The target is the putative PUA RNA binding domain-containing protein from saccharomyceta.

Target sequence: MPLNFLGTSSNSGDPTQDWTNKLVGKTVSDSSHSETNFCKKDLPQQCRVIHPGMLVTKDFRPERLNVHVREDGIVSHVQHG

Starting antibody Fv, numbered sequentially along each chain: VH: QVQLVQSGAEVKKPGSSVKVSCKASGGSVRKIYISWVRQAPGQGLEWMGWIVIYNGETNYAQKFQGRVIITADESSNTAYMELNSLKSEDTAVYYCAKAYEEYNEEYNYYLAIGLDIWGQGTMVTVSS VL: DIVLTQTPLSLPVSLGDQASISCRSSQSVLDSDGNTYLHWYLQKPGQSPKLLIYKVSNRASGVPDRFSGSGSGTDFTLKISRVEAEDLGVYFCSQEDETARTTFGAGTKLELK

A model of the two together, with the target as the first chain:
Amino acid sequence: MPLNFLGTSSNSGDPTQDWTNKLVGKTVSDSSHSETNFCKKDLPQQCRVIHPGMLVTKDFRPERLNVHVREDGIVSHVQHG
Amino acid sequence: QVQLVQSGAEVKKPGSSVKVSCKASGGSVRKIYISWVRQAPGQGLEWMGWIVIYNGETNYAQKFQGRVIITADESSNTAYMELNSLKSEDTAVYYCAKAYEEYNEEYNYYLAIGLDIWGQGTMVTVSS
Amino acid sequence: DIVLTQTPLSLPVSLGDQASISCRSSQSVLDSDGNTYLHWYLQKPGQSPKLLIYKVSNRASGVPDRFSGSGSGTDFTLKISRVEAEDLGVYFCSQEDETARTTFGAGTKLELK
């Protein structure tokens, strides 16, 4: 009998945590991926990048990734909604 | 202060389409969220949809899904509402309105809520 | 769809009266973020609507303190402590749901007796 063993996570990734690991601490731009940049073309289809002072809508979209950046352009955090 | 100026009144025949413009001036590009609301003569307010000008994101009222197309031109800070397959019951004043902006101090962004600034309205008359 | 029912549809008053307008939603309008996105607008004759109250009880800029909003869950009230001539017109409540779709109540006409 297959068991969902507590110590394994074959398809249980937290998408928000996965994107946090990919994005936080990096810039987002057209440049190639590096330790300091994420190439914006590889962002998910449903995504918005939120710069300081921008207007944000309150609509909840569970698949949309919200990418918050600081004044220096570095991603501070992400969340779905 | 943001001002919204709409295109002029239109007279249309049933089955045709109308496209109303709403130009925002005096504000920042980042603060431009436009809702479209209509009001038939002597009737209440009916929300049609919104657009975020800087990224083109839209949301439509279910009643108008498939008949309304809301677009924007970021370079001119202009939103457009196109209503297709017009009927006499589409006779109304069409308003554009921008959201009230509630500042989030923690993350330095503005949350769009409610409808703060309204355009002057555009009368669309549908008659044979 | 959330339906907002306003009562009364017409409210005749004398200047200086207190006025009270009810807005009832078909289901709770408490958002999952803990806020209630219930707003009030005034449309004076021949004019575009103007925002009076946002998120139940917050007065918009320039709105006199004789206007107050209250309520929670499904029942909301706009009060005018002393009606002035400039307060006459049609009052609409509205709500924004989790998808940021708006619905309006049918309106309450505040008019002189």
């Amino acid at each position: 009998m297959p068991l969902n063993f507590l110590g394994t996570s074959s398809n249980s990734g937290d998408p928000t945590q996965d994107w946090t690991n990919k994005l936080v601490g990096k810039t987002v731009s057209d440049s190639s991926h590096s330790e300091t940049n994420f190439c914006k073309k590889d962002l998910p289809q449903q995504c918005r990048v939120i710069h300081p002072g921008m207007l944000v809508t309150k609509d909840f979209r569970p698949e949309r990734l919200n990418v918050h950046v600081r004044e220096d352009g570095i991603v501070s955090h992400v969340q779905h909604g | 202060q943001v001002q919204l100026v709409q295109s002029g009144a239109e007279v249309k025949k049933p089955g045709s389409s109308v496209k109303v413009s709403c130009k925002a001036s005096g504000g920042s590009v980042r603060k431009i969220y436009i809702s479209w609301v209509r009001q038939a003569p002597g009737q209440g307010l009916e929300w049609m949809g919104w657009i975020v000008i800087y990224n083109g994101e839209t949301n439509y009222a279910q009643k108008f899904q498939g008949r309304v197309i809301i677009t924007a031109d970021e370079s001119s800070n202009t939103a457009y509402m196109e209503l297709n397959s017009l009927k006499s019951e589409d006779t109304a004043v069409y308003y554009c309105a921008k959201a009230y902006e509630e500042y989030n101090e923690e993350y330095n962004y503005y949350l769009a809520i409610g409808l703060d600034i309204w355009g002057q309205g555009t009368m669309v008359t549908v008659s044979s | 769809d959330i339906v907002l029912t306003q009562t009364p549809l017409s409210l005749p008053v004398s200047l200086g009266d207190q006025a009270s307008i009810s807005c009832r939603s078909s289901q709770s309008v408490l958002d999952s973020d803990g806020n209630t996105y219930l707003h009030w607008y005034l449309q004076k004759p021949g004019q575009s609507p103007k925002l009076l109250i946002y998120k139940v009880s917050n007065r918009a800029s320039g709105v006199p303190d004789r206007f107050s909003g209250s309520g929670s869950g499904t029942d909301f009230t706009l009060k005018i402590s002393r009606v002035e001539a400039e307060d006459l017109g049609v009052y609409f409540c509205s709500q924004e749901d989790e998808t940021a779709r708006t619905t309006f109540g049918a309106g309450t006409k505040l008019e002189l007796k």

Every structure and binding effect here is predicted, not measured.

Heavy-chain N108 rests on target P52 and shares a backbone hydrogen bond with G53, while light-chain Y37 lies against target K58. Is pairing N108→Y with Y37→E deleterious to binding?

Result: Yes, it is predicted to be deleterious. The mutant has no reliable pose, and neither edit can be singled out.

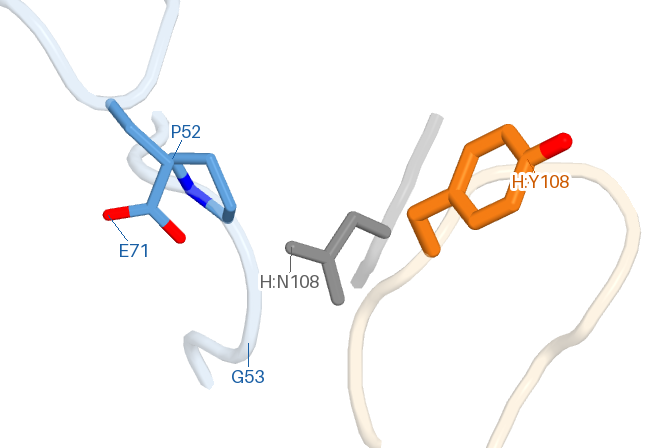
Heavy-chain N108→Y, with the old side chain gray, the new one orange, and target P52, G53 and E71 blue. Throughout, dashed lines are the polar contacts of just the one model drawn; the description keeps to bonds found in a majority of the models.

Heavy-chain K31 grazes target L55. Heavy-chain Y110 touches target G53 and L55 and pairs backbones with M54 and V56. Would K31→N plus Y110→L help or hurt?

Result: They are predicted to help, and both carry forward. N31 takes over contact with target M54 from heavy-chain R30, which also loses its backbone bond to target L55. L110 keeps the backbone pairing, suggesting that the ring is dispensable.

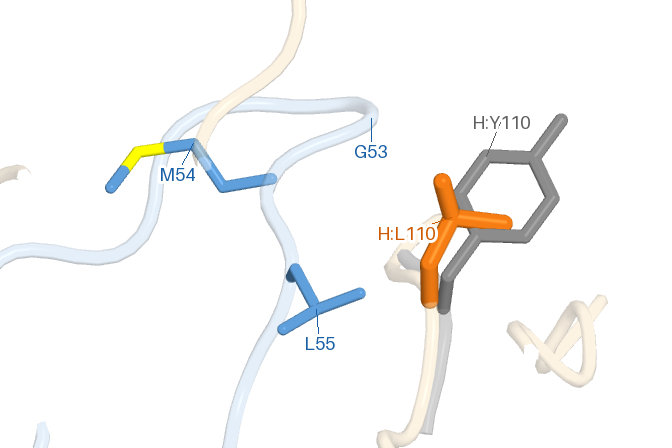
Heavy-chain Y110→L beside target G53, M54 and L55.

Heavy-chain Y109 sits against target V56 and H68. What does Y109→L do to the interaction?

Result: It greatly loosens the predicted interaction. In this background leucine may not replace the ring's contacts, though the pose is too uncertain to tell.

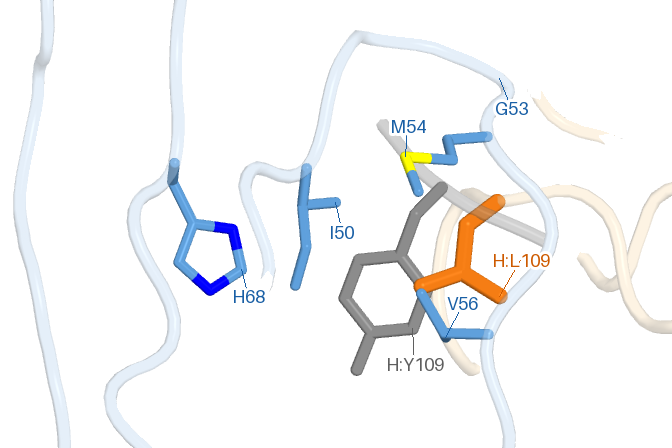
Heavy-chain Y109→L near target I50, V56 and H68.

Heavy-chain E57 forms a salt bridge with target R64. Would you expect E57→W, together with heavy-chain Y109→I beside target V56 and H68, to help engagement?

Result: No, the pair is expected to hinder it severely. No dependable pose emerges, but tryptophan cannot keep the salt bridge, which may contribute.

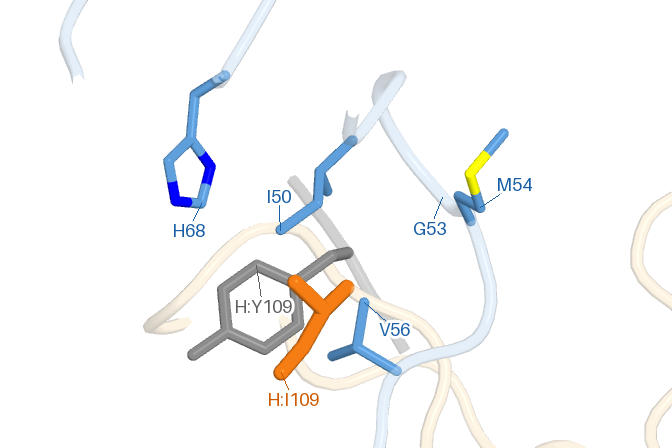
Heavy-chain Y109→I near target I50, V56 and H68.

Heavy-chain Y33 leans on target L55 and T57. Is Y33→A deleterious to binding?

Result: No, it is predicted to be advantageous and joins the best design so far. Alanine only brushes target L55, but heavy-chain N31 gains a hydrogen bond to that residue's backbone. Heavy-chain Y54 and A112 also gain packing against target L55 and T57, respectively. Removing the ring probably lets these neighbours settle closer.

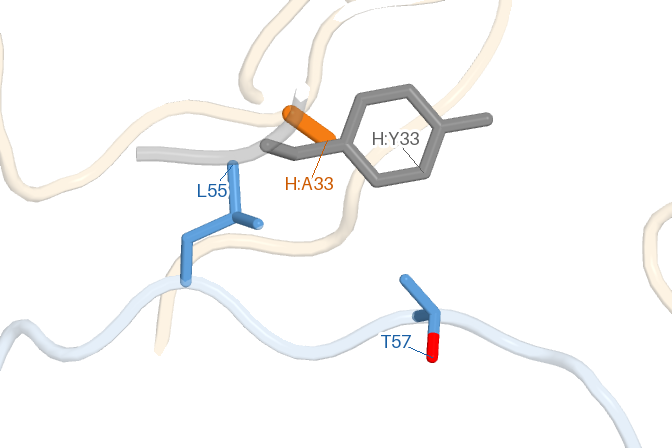
Heavy-chain Y33→A beside target L55 and T57.

Heavy-chain L111 contacts target V56 and K58. Would L111→P help or hurt?

Result: It hurts predicted binding badly, leaving no trustworthy pose. Proline restricts the backbone and may distort CDR-H3 between two residues that hydrogen-bond to the target.

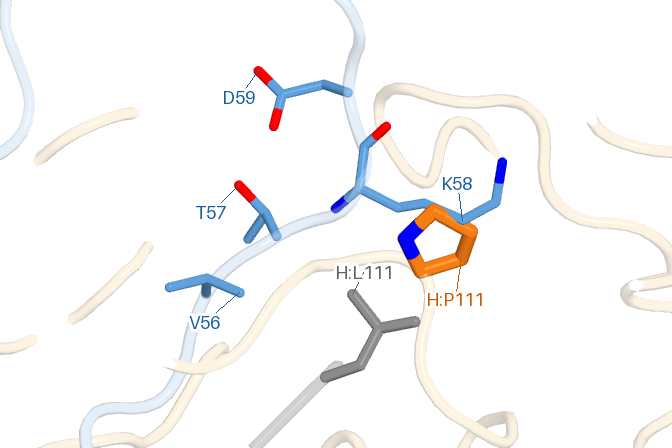
Heavy-chain L111→P, overlaid on the earlier pose, with target V56 through D59.

What does light-chain Y37→H, which changes the ring lying against target K58, do to the interaction?

Result: It sharply loosens the modelled interaction, and the mutant cannot be placed reliably. Histidine's smaller, more polar ring may support the long lysine side chain less well.

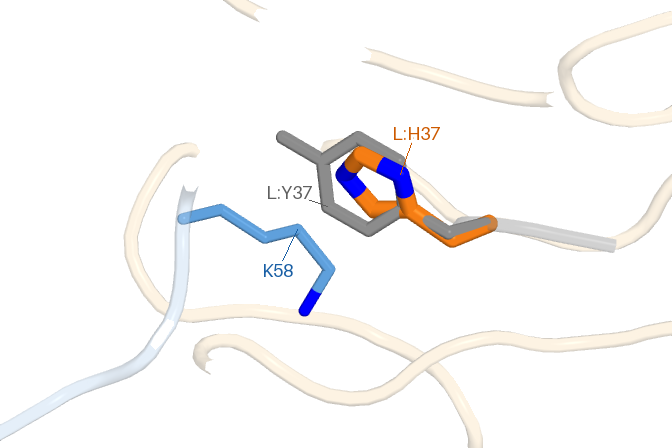
Light-chain Y37→H, overlaid on the earlier pose, with target K58.

Light-chain Y37 flanks target K58, and light-chain D97 hydrogen-bonds to that lysine through its own backbone. Would you expect Y37→K with D97→E to help engagement?

Result: No, they are expected to hinder it greatly. The new contacts are uncertain, but placing one lysine beside another could cause repulsion.

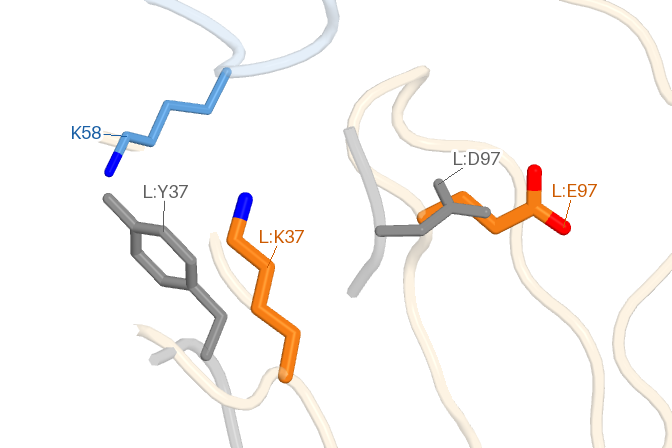
Light-chain Y37→K and D97→E around target K58.

Heavy-chain L110 touches target G53 and pairs backbones with M54 and V56, while light-chain E96 scarcely reaches target K58. Is L110→W with E96→Q deleterious?

Result: Yes, the prediction is strongly deleterious, with no clear pose. Tryptophan might crowd the backbone pairing, or losing a negative charge near target K58 might matter.

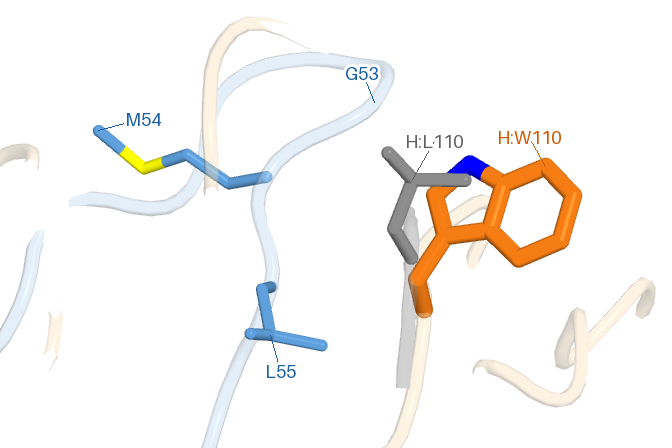
Heavy-chain L110→W beside target G53, M54 and L55.

Light-chain A100 nestles against target K58 and D59. Would A100→E help or hurt?

Result: It hurts predicted binding considerably, even though glutamate adds contact with target T57 and a hydrogen bond to the backbone of K58. Extra bulk and negative charge beside target D59 may outweigh those gains.

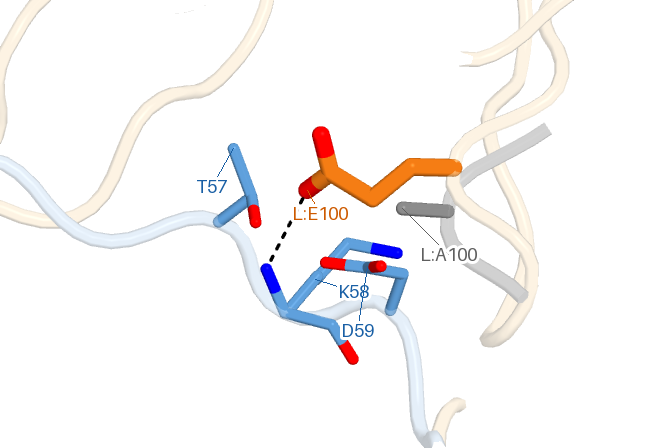
Light-chain A100→E beside target T57, K58 and D59.

Heavy-chain N31 hydrogen-bonds to the backbone of target G53 and L55 and touches M54 and L55. What does N31→I do?

Result: It loosens the computed interaction. Isoleucine only skims target M54 and L55, and heavy-chain A112 loses contact with target T57. The likely cost is that a nonpolar side chain cannot make asparagine's hydrogen bonds.

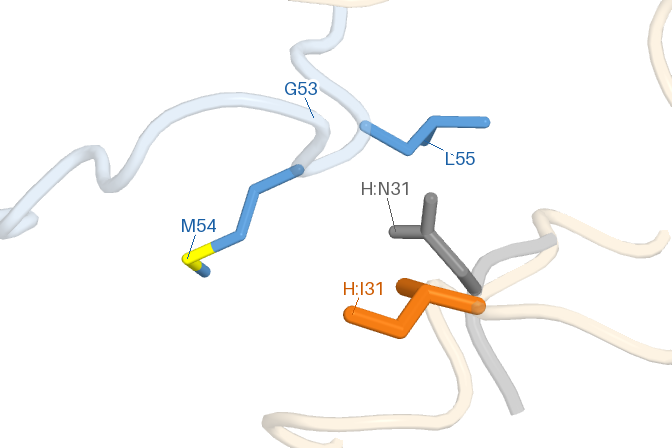
Heavy-chain N31→I beside target G53, M54 and L55.

Heavy-chain I32 grazes target L55, and light-chain E98 pairs backbones with target F60. Would you expect I32→F with E98→N to help engagement?

Result: No, predicted engagement seems unaffected, and neither edit is kept. Both contacts persist, and heavy-chain A33 gains packing against target L55. Probably neither edited side chain contributes much.

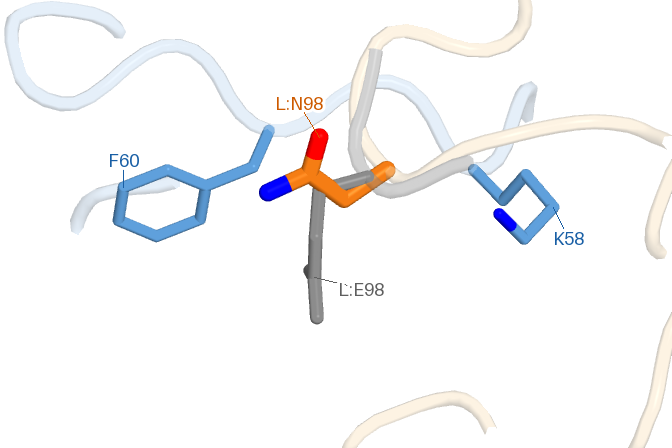
Light-chain E98→N near target K58 and F60.

Heavy-chain Y109 meets target V56 and H68, and the backbone of light-chain D97 bonds to target K58. Is Y109→K with D97→R deleterious?

Result: Yes, severely so in the prediction, which gives no credible pose. Either new positive charge could be unwelcome, one beside a nonpolar valine and the other beside a lysine.

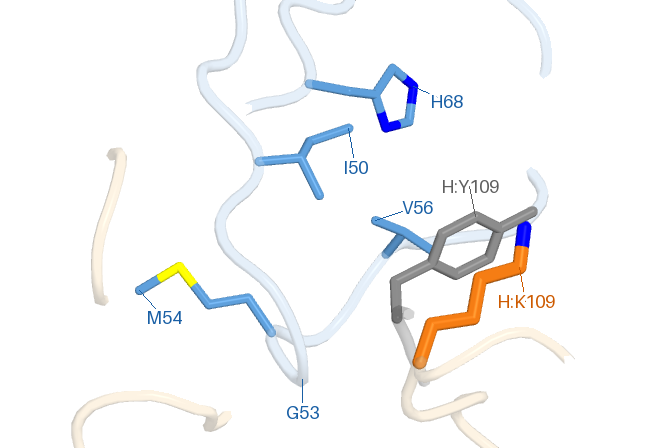
Heavy-chain Y109→K near target I50, V56 and H68.

Heavy-chain L110 lies along target G53, M54 and V56, and light-chain A100 touches target K58 and D59. Would the reversion L110→Y plus A100→S help or hurt?

Result: They are predicted to hurt substantially. Y110 regains target L55, while S100 loses target K58. Heavy-chain V52 loses target L55, and heavy-chain Y107 shifts from target H77 to M1 and P2. The interface may fit less well overall, but either edit could be responsible.

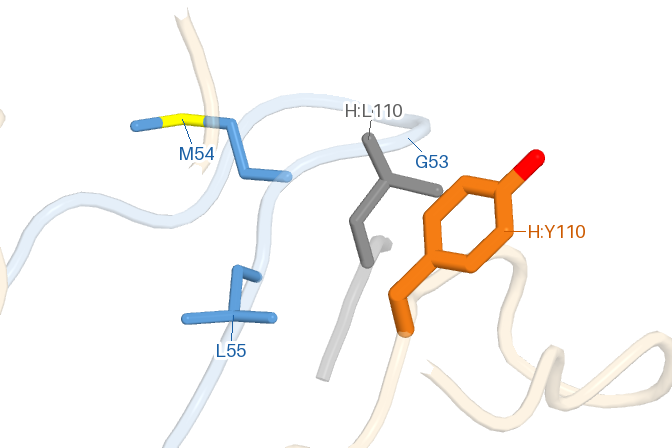
Heavy-chain L110→Y beside target G53, M54 and L55.

Heavy-chain W50 covers target T57 and D59, while heavy-chain Y109 touches target V56 and H68. What does W50→Y with Y109→L do to the interaction?

Result: It tightens the predicted interaction, and both edits are kept. Y50 hydrogen-bonds to target T57 and D59, and L109 settles among target L6, I50 and V56, although heavy-chain E57 loses its salt bridge to target R61. Y109→L fared badly alone, so its value seems to depend on context, perhaps the new hydrogen bonds or the earlier heavy-chain Y33→A.

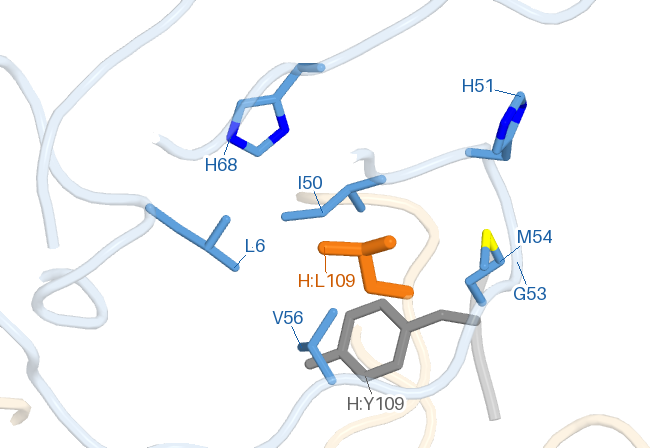
Heavy-chain Y109→L among target L6, I50, V56 and H68.

Heavy-chain L110 touches target L55 and pairs backbones with M54 and V56, while heavy-chain L111 contacts target F5 and K58. Would you expect L110→R with L111→Y to help engagement?

Result: No, they are expected to hinder it markedly. R110 adds a hydrogen bond to the backbone of target G53, but both this position and heavy-chain Y54 lose packing against target L55. Y111 trades target F5 for V56. The lost nonpolar contacts plausibly outweigh the gains.

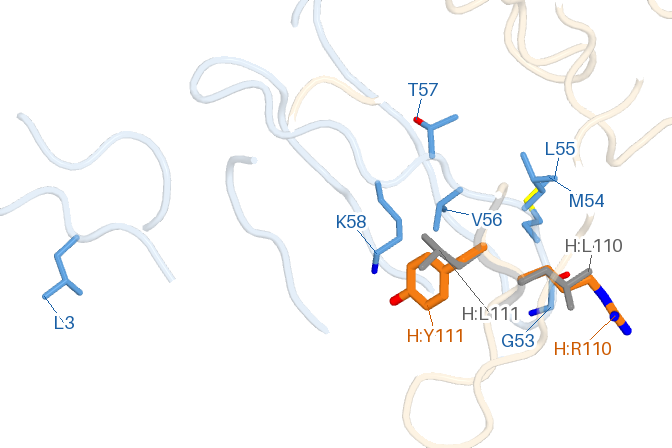
Heavy-chain L110→R and L111→Y with target L3 and G53 through K58.

The best design overall carries heavy-chain K31→N, Y33→A, W50→Y, Y109→L and Y110→L. It is predicted to bind far better than the start, with moderate confidence in its modelled interface.

Final sequence: VH: QVQLVQSGAEVKKPGSSVKVSCKASGGSVRNIAISWVRQAPGQGLEWMGYIVIYNGETNYAQKFQGRVIITADESSNTAYMELNSLKSEDTAVYYCAKAYEEYNEEYNLLLAIGLDIWGQGTMVTVSS VL: DIVLTQTPLSLPVSLGDQASISCRSSQSVLDSDGNTYLHWYLQKPGQSPKLLIYKVSNRASGVPDRFSGSGSGTDFTLKISRVEAEDLGVYFCSQEDETARTTFGAGTKLELK

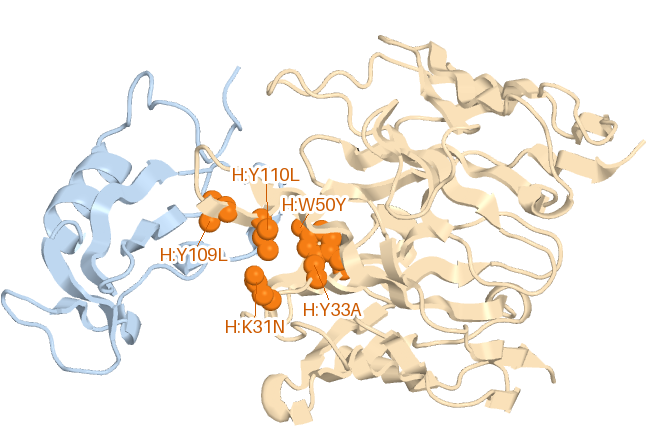
The final complex, with the target pale blue, the binder pale orange and the changed side chains as orange spheres.

The predictions favor a binder that follows target G53 through F60 with backbone hydrogen bonds from heavy-chain 108, 110 and 112 and light-chain 98. Around these, they favor hydrogen-bonding side chains at heavy-chain 31 and 50, a small one at 33, and leucines at 110 and 111. Leucine suits heavy-chain 109 only in the design that also has A33 and Y50, and the evidence at 50 and 110 comes from paired edits.

They also favor keeping light-chain Y37, acidic D31 and small A100 around target K58, and acidic heavy-chain E57 near target R64. They argue against proline at heavy-chain 111, isoleucine at heavy-chain 31 and glutamate at light-chain 100, and more tentatively against bulky residues at heavy-chain 110 or new positive charge near target K58.